# A minibinder against a HicB family antitoxin

The target was the antitoxin component of a toxin-antitoxin system, a member of the HicB family.

Target sequence: MKNLEYYLNLPYEIIIKKLSDEDGGGYFARYKDFPYIMGDGDTQIQALEDAKEAFKCAISLMLEKGDYIKEPLNEESKVRINITLPKSLVEAIDQVSNNRSKFLADVAFRALR

Starting binder sequence: GRFRLRLERRRVAEGMPDEEGRRLFEELMELVERGEYEEAMEVYKKLVEMYKDEMEEDLRRLAEAIAESEDPRSVGVGALALLEMFAEQLAR

Co-folded model of the target and the binder:
């Protein structure tokens, strides 16, 4: 069973940026795969640790409810395939996504949980 | 470390069309910044109930899970999630 420790050790990408003085200064950190999981701090390390605590909280709650938890993908794990889909479905996907493969993979993982 | 995004919080609040929603959002951000998490959770629950039908599914599930949490400090995660949601709505 995949537990909190399993997800804590996955190679999720975290984006860190310096905040302008107008934004209150310091640093901001956000998980790329979970846009609603973020943190801040006076230093890059503090911002990272704050984001990691938010991550722990969110993942713990998702595990308690049995919700799907997206895992990071890398190029070595991707397989190129050719598929045929209804035109109207592809058009609908394009209206809400700029990456068909990512959209389909996200939906499939959610369904297979 | 919460809520150093003061410019974004103000921009979002000024752009919210609903006065009651704006009031609750501003109250939530202030309470979390001061570390008054139990009071923040009560305001947070009102906001989630008010906006849950506007949330995308992944956000709604997280927001509701936080509202049911026995640890009120989890409200900080929820408050930032709402900030991001409102910011995204304004950018559209």
């Amino acid at each position: 069973m995949k537990n909190l420790e399993y997800y804590l050790n996955l190679p999720y990408e975290i984006i860190i940026k310096k905040l302008s003085d107008e934004d209150g200064g310091g640093y901001f950190a956000r998980y790329k795969d979970f846009p609603y999981i973020m943190g801040d701090g006076d230093t890059q390390i503090q911002a990272l640790e704050d984001a990691k605590e938010a991550f722990k909280c969110a993942i713990s709650l998702m595990l308690e409810k049995g919700d799907y938890i997206k895992e990071p993908l890398n190029e070595e794990s991707k397989v190129r395939i050719n598929i045929t889909l209804p035109k109207s479905l592809v058009e609908a996907i394009d209206q809400v996504s700029n990456n068909r493969s990512k959209f389909l993979a996200d939906v499939a993982f959610r369904a297979l949980r | 470390g919460r809520f150093r995004l003061r410019l974004e919080r103000r921009r979002v609040a000024e752009g919210m069309p609903d006065e009651e929603g704006r009031r609750l959002f501003e109250e939530l951000m202030e309470l979390v910044e001061r570390g008054e998490y139990e009071e923040a959770m009560e305001v947070y629950k009102k906001l989630v109930e008010m906006y849950k039908d506007e949330m995308e599914e992944d956000l709604r599930r997280l927001a509701e899970a936080i509202a049911e949490s026995e640890d009120p400090r989890s409200v900080g995660v929820g408050a930032l999630a709402l900030l991001e949601m409102f910011a995204e709505q304004l950018a559209r």

All structures and binding outcomes here were computed predictions, with no experimental measurement behind them.

## The N-terminal loop and the contact helices

The predicted consequence of R4Q was greatly weakened binding. Arg4, in the binder's N-terminal loop, had formed a salt bridge with target Asp42 and lain against target Asp40, with which it also shared a backbone hydrogen bond. Glutamine is polar but shorter and uncharged, and the mutant could not be placed on the target with confidence. This acidic stretch probably needed a long, positive partner. The starting design remained the running best.

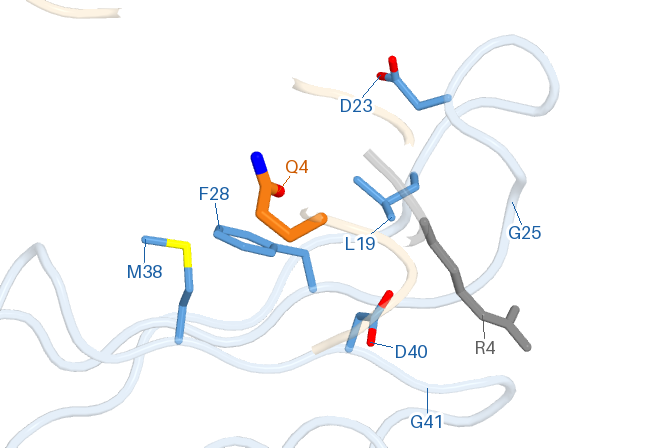
R4Q laid onto the earlier pose, with the old side chain in gray, the new one in orange and target residues, including Leu19, Asp40 and Gly41, in blue. These views use one predicted model apiece and draw its polar contacts as dashes; some don't hold up in repeat predictions, and the text doesn't count them.

For R6M with L62Q, the computed change in binding was a large decrease. Binder Arg6, in helix 1, had only grazed target Asp23, whereas Leu62, in helix 4, had rested on target Ala58. No reliable pose emerged for the mutant. A polar amide would be a poor partner for an alanine methyl group, although the loss could not be assigned to either swap alone.

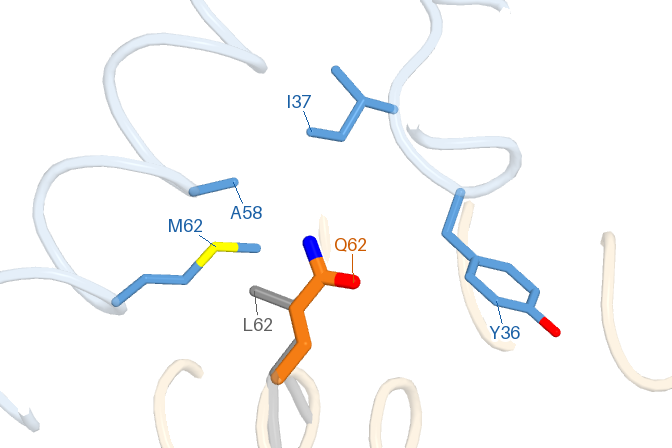
L62Q superimposed on the earlier pose, near target Tyr36, Ile37, Ala58 and Met62.

L80V left the modelled stability of the complex about unchanged. Leu80, in binder helix 5, had touched target Met38, and the shorter valine kept that contact while also meeting target Tyr36. Elsewhere, binder Arg4 gained a hydrogen bond to the backbone of target Gly41, but binder Leu5 parted from target Leu19 and binder Glu88 lost its hydrogen bond to Tyr36. Either aliphatic side chain seemed adequate beside the methionine, and the swap was not carried forward.

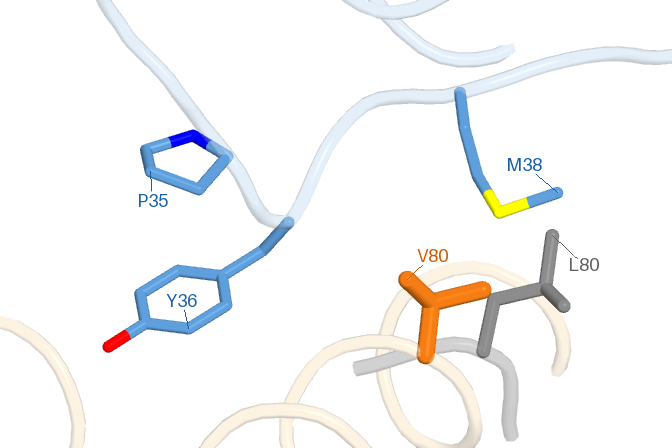
L80V beside target Pro35, Tyr36 and Met38.

The L62V mutant was predicted to bind far less strongly than the running best. Where the binder's leucine had reached target Ala58, valine gave no dependable arrangement of the two chains. Valine is still hydrophobic, but it is shorter, branches next to the backbone and is less suited to a helix. Nonpolar character alone therefore appeared insufficient at this position.

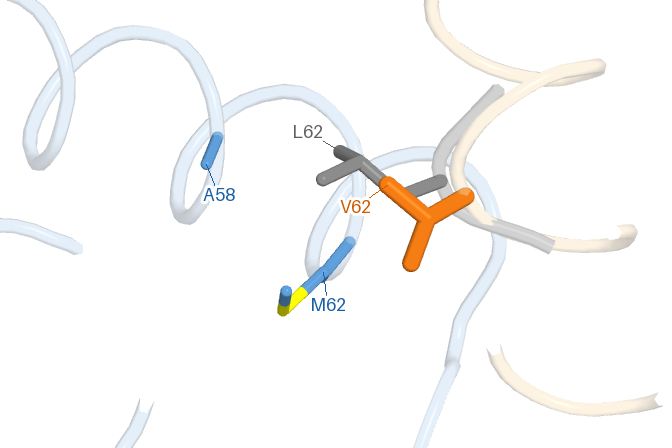
L62V laid onto the earlier pose, facing target Ala58 and Met62.

In short, D58H with L59P likely made binding much worse. In binder helix 4, Asp58 had paired with target Arg110 and Leu59 had leaned on target Tyr36. Histidine removed the negative charge, while proline, which lacks a backbone amide hydrogen, may have disturbed the helix. Either could have explained why the mutant had no convincing placement.

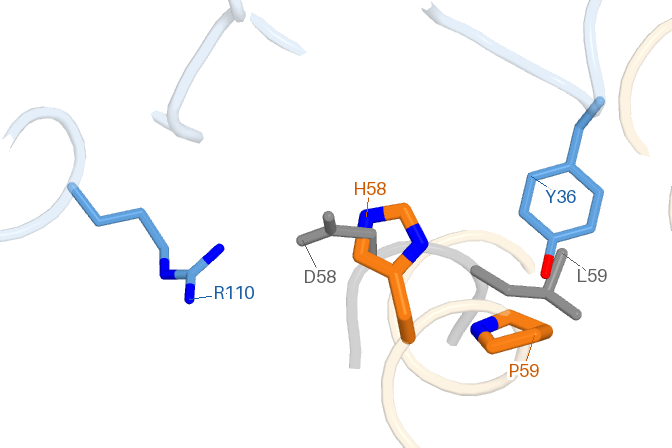
D58H and L59P with target Tyr36 and Arg110.

Combining L7M and E84D sharply weakened predicted binding. Leu7, in binder helix 1, had made only glancing contact with target Glu22 and Asp23. Glu84, in helix 5, had formed a salt bridge with target Arg30 and lain along target Tyr36 and Met38. Aspartate keeps the charge with one methylene less, so it may have fallen short of these partners, but the uncertain pose and the accompanying swap left that unresolved.

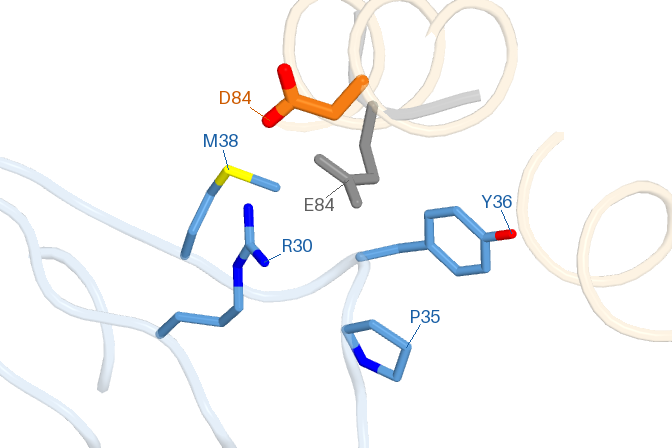
E84D overlaid on the earlier pose, among target Arg30, Pro35, Tyr36 and Met38.

The expected change for A65M with A81V was a steep decrease in binding. Both binder alanines had sat directly against the target, Ala65 of helix 4 on Leu61 and Ala81 of helix 5 on Tyr36. With both enlarged, no trustworthy complex was obtained. One or both sites may have had little room for more than a methyl group.

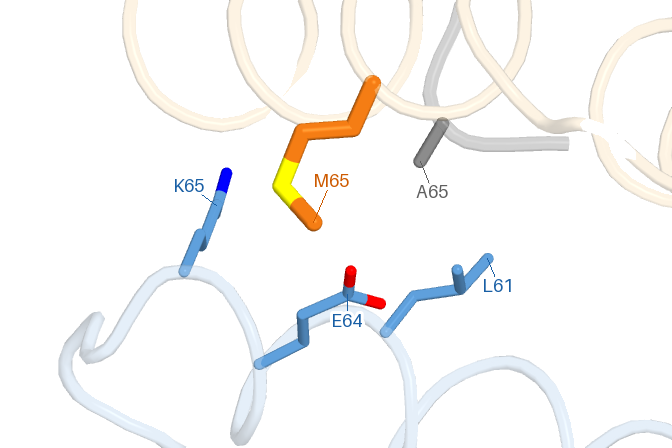
A65M near target Leu61, Glu64 and Lys65.

L5N with L62Y strongly destabilized the modelled complex. Leu5, in the binder's loop, had nestled against target Leu19 and Phe28, a nonpolar pair ill suited to asparagine. At binder position 62, tyrosine put a bulky ring and a hydroxyl where leucine had met target Ala58. The mutant's position on the target was unresolved, and both mismatches were plausible causes.

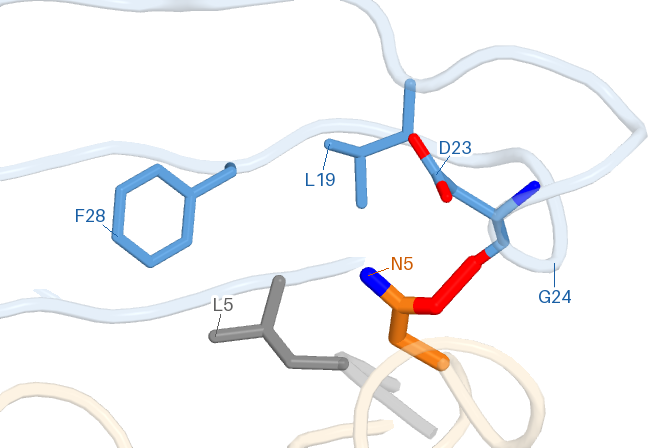
L5N with target Leu19, Asp23, Gly24 and Phe28.

## Charged contacts and the surroundings of target Tyr36

With D58H alone, the binder was expected to hold the target far less strongly than the running best. Binder Asp58 had made a salt bridge with target Arg110, which a mostly neutral histidine could not reproduce, and no reliable pose remained. This swap was thus damaging even without the proline that had accompanied it earlier, probably through loss of the charge.

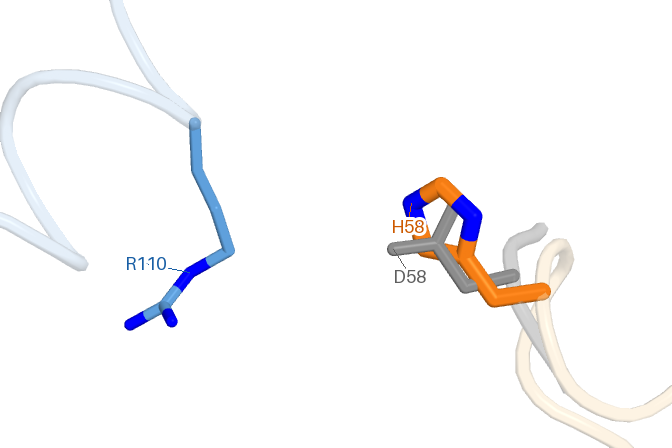
D58H opposite target Arg110.

The verdict on R2F with R4M was likely much worse binding. The two arginines of the binder's loop had engaged target carboxylates, Arg2 pairing with Asp50 and Arg4 with Asp42. Their nonpolar replacements could form neither salt bridge, and the mutant could not be confidently positioned. Because R4Q had already been so costly, this said little about Arg2 by itself.

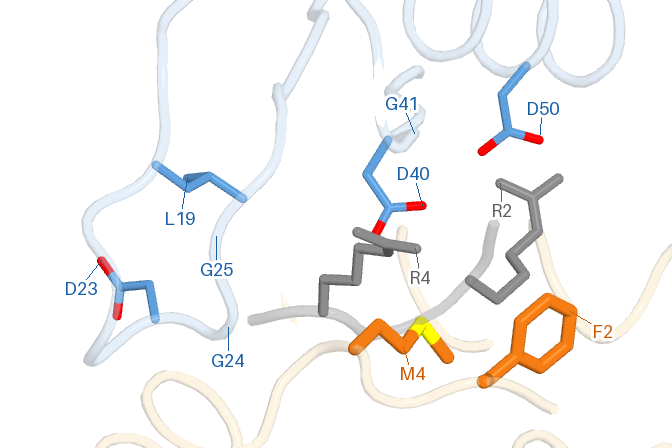
R2F and R4M laid onto the earlier pose, with target residues including Asp23, Asp40, Gly41 and Asp50.

L59Q with S74I had the predicted consequence of much weaker binding. The first swap put a polar amide where binder Leu59 had met the ring of target Tyr36. The second added branched bulk in helix 5, where Ser74 had just brushed target Cys57. Lost hydrophobic contact or new crowding might have been responsible, but there was no credible pose to distinguish them.

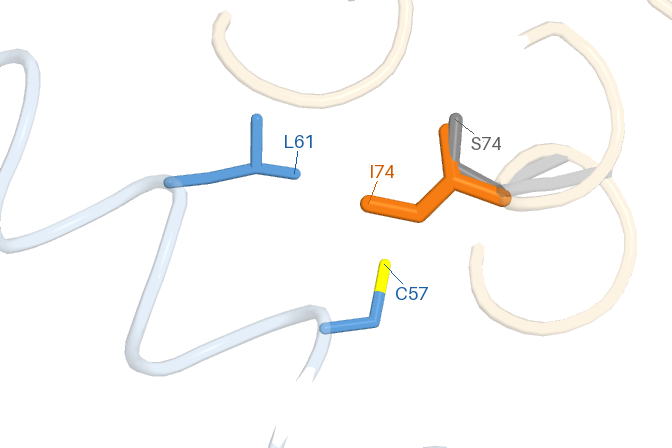
S74I superimposed on the earlier pose, beside target Cys57 and Leu61.

For E88Q, the computed change in binding was an increase. Glu88, in binder helix 5, had hydrogen-bonded to target Tyr36, and glutamine did the same without the charge. Binder Arg4 also gained a hydrogen bond to the backbone of target Gly41, though that bond had appeared with L80V to no net benefit. The contacts did not fully explain the gain; a neutral amide may simply have been cheaper to withdraw from water. This mutant became the running best.

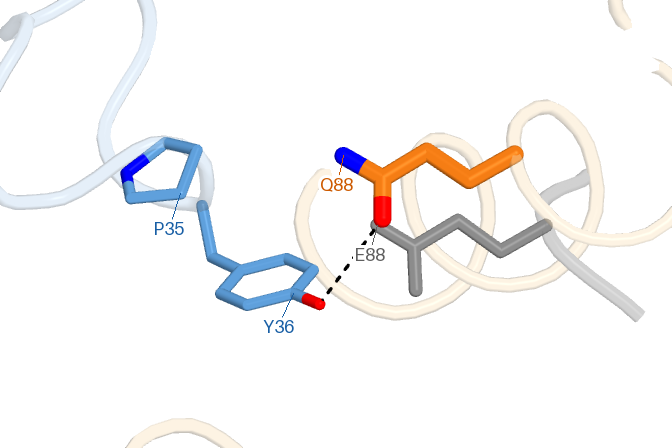
E88Q next to target Pro35 and Tyr36.

D58Q with L59W, made on that new background, severely destabilized the predicted complex. Glutamine removed the charge with which binder Asp58 had engaged target Arg110, and tryptophan was much larger than the Leu59 that had adjoined target Tyr36. No secure placement was found. The result agreed with a need for an acid at binder position 58, leaving the effect of tryptophan itself unknown.

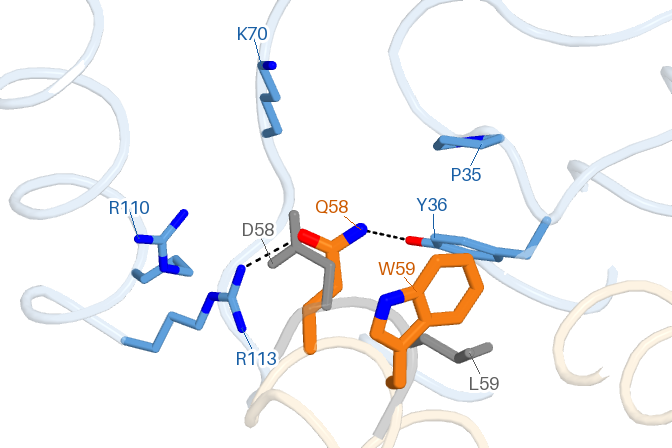
D58Q and L59W among target Pro35, Tyr36, Lys70, Arg110 and Arg113.

## Helices 4 and 5 and the target surface from Pro35 to Asp40

The mutant carrying L7Q and E84Y was predicted to bind far more strongly than the running best. Binder Leu7 had by then acquired contact with target Glu22 and a backbone hydrogen bond to Asp23; glutamine kept both and also settled against Asp23. Binder Tyr84 gave up the glutamate's salt bridge with target Arg30 and its contact with Met38, lying instead against target Pro35 and Tyr36.

Aromatic rings pair well with proline and with one another, which may have outweighed the lost ion pair, although neither swap was tested alone. Helix 4 also fitted differently: binder Leu62 reached target Tyr36 and Met62, and binder Arg61 pressed against target Asp67. Target Tyr36 meanwhile lost a hydrogen bond with binder Glu56 and its contact with binder Ala81. Both swaps were carried forward.

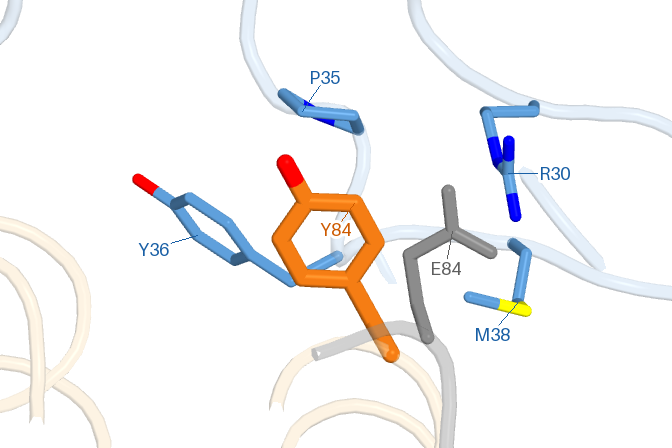
E84Y with target Arg30, Pro35, Tyr36 and Met38.

Put briefly, F3M with L80K likely gave better binding. Binder position 3 stayed peripheral, with phenylalanine skimming target Asp40 and methionine skimming Asp23 and Gly24. Binder Lys80 kept the leucine's contact with target Met38 and added salt bridges to target Asp40 and Asp50. Lysine's hydrocarbon stem and charged tip seemed well matched to this mixed surface, making it the likelier contributor, though the pairing prevented firm credit. Binder Arg2 lost its bridge to Asp50, and binder Arg4 its backbone hydrogen bond to Asp40. Both swaps joined the running best.

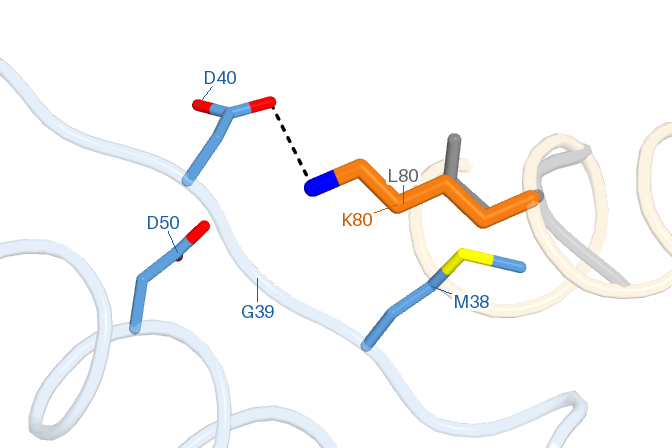
L80K beside target Met38, Gly39, Asp40 and Asp50.

D58E with R61D resulted in weaker predicted binding. In the running best, binder Asp58 was now paired with target Lys70; glutamate preserved that bridge and added packing and a hydrogen bond with target Tyr36. Binder Arg61 had formed a salt bridge with target Asp67, despite lying near the like charge of target Arg110. Aspartate still touched Asp67 but set one acid against another. That repulsion probably outweighed anything gained by the glutamate, and the pair was dropped.

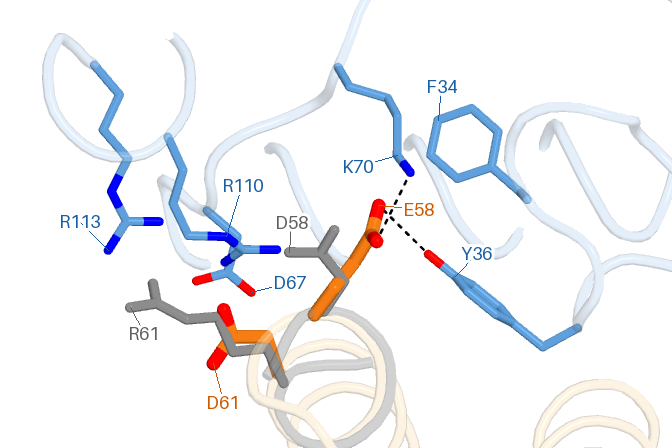
D58E and R61D with target residues including Tyr36, Asp67, Lys70 and Arg110.

The modelled change in binding for S74M with Y84V was a large decrease. Binder Met74 lay against target Cys57 and Leu61, where serine had scarcely reached Cys57. Binder Val84 retained contact with target Tyr36 but lost the tyrosine's contact with Pro35. In the loop, binder Arg4 also lost its contact with target Leu19 and its hydrogen bonds to the backbones of Gly25 and Gly41. Removal of the ring was a plausible cause, although the larger residue at 74 might also have shifted the binder. Neither swap was kept.

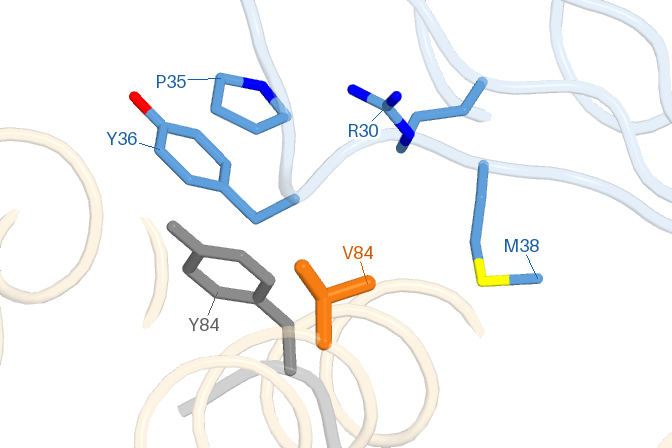
Y84V near target Arg30, Pro35, Tyr36 and Met38.

K80F destabilized the computed complex. Phenylalanine covered target Met38 and Gly39 but could not replace the lysine's salt bridges to target Asp40 and Asp50. The binder's loop gained backbone hydrogen bonds, from Gly1 to Asp50 and from Arg2 and Arg4 to Asp40, while Arg4 lost its salt bridge with Asp40. This single swap supported the inference that positive charge was useful at binder position 80, and lysine was retained.

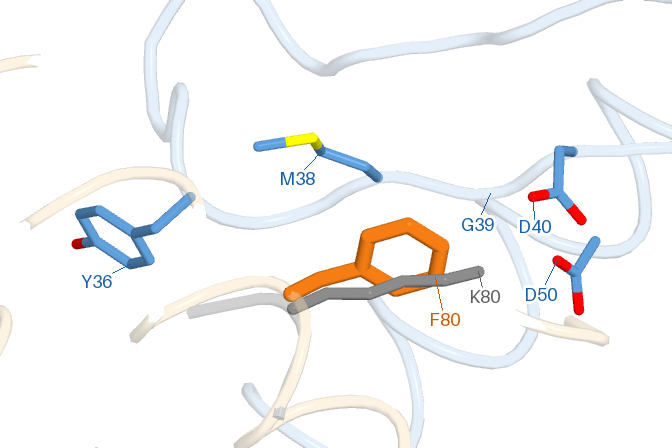
K80F among target Tyr36, Met38, Gly39, Asp40 and Asp50.

## The interface as a whole

The best design overall carried F3M, L7Q, L80K, E84Y and E88Q. It had a confidently modelled interface and was predicted to bind far better than the starting design.

Final binder sequence: GRMRLRQERRRVAEGMPDEEGRRLFEELMELVERGEYEEAMEVYKKLVEMYKDEMEEDLRRLAEAIAESEDPRSVGVGAKALLYMFAQQLAR

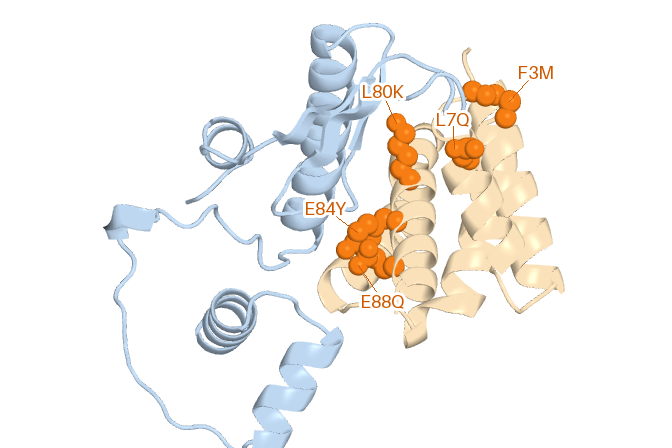
The whole final complex, with the target in pale blue, the binder in pale orange and the side chains that differ from the start as orange spheres.

The predictions favored a binder that met this target's nonpolar patches with closely fitting side chains and its charges with their opposites. On the acidic side, that meant binder Arg4 against target Asp40 and Asp42, and binder Lys80 reaching across target Met38 to Asp40 and Asp50. Along helix 4, it meant an acid at position 58, near target Lys70 or Arg110, and probably arginine at 61, facing target Asp67.

For nonpolar contact, the predictions favored leucine at binder position 62, against target Tyr36, Ala58 and Met62. Evidence from paired swaps also pointed to binder Tyr84 on target Pro35 and Tyr36, binder Leu59 on the same Tyr36, binder Leu5 on target Leu19 and Phe28, and a small residue at one or both of binder positions 65 and 81. Neutral glutamine was preferred to glutamate at binder position 88, although its hydrogen bond was no longer evident in the final model.

The changes most clearly disfavored were removing the charge of binder Arg4, Asp58 or Lys80 and shortening binder Leu62 to valine. With less certainty, the predictions also argued against polar replacements for the binder's leucines at 5, 59 and 62, proline within helix 4, and an acid opposite target Asp67.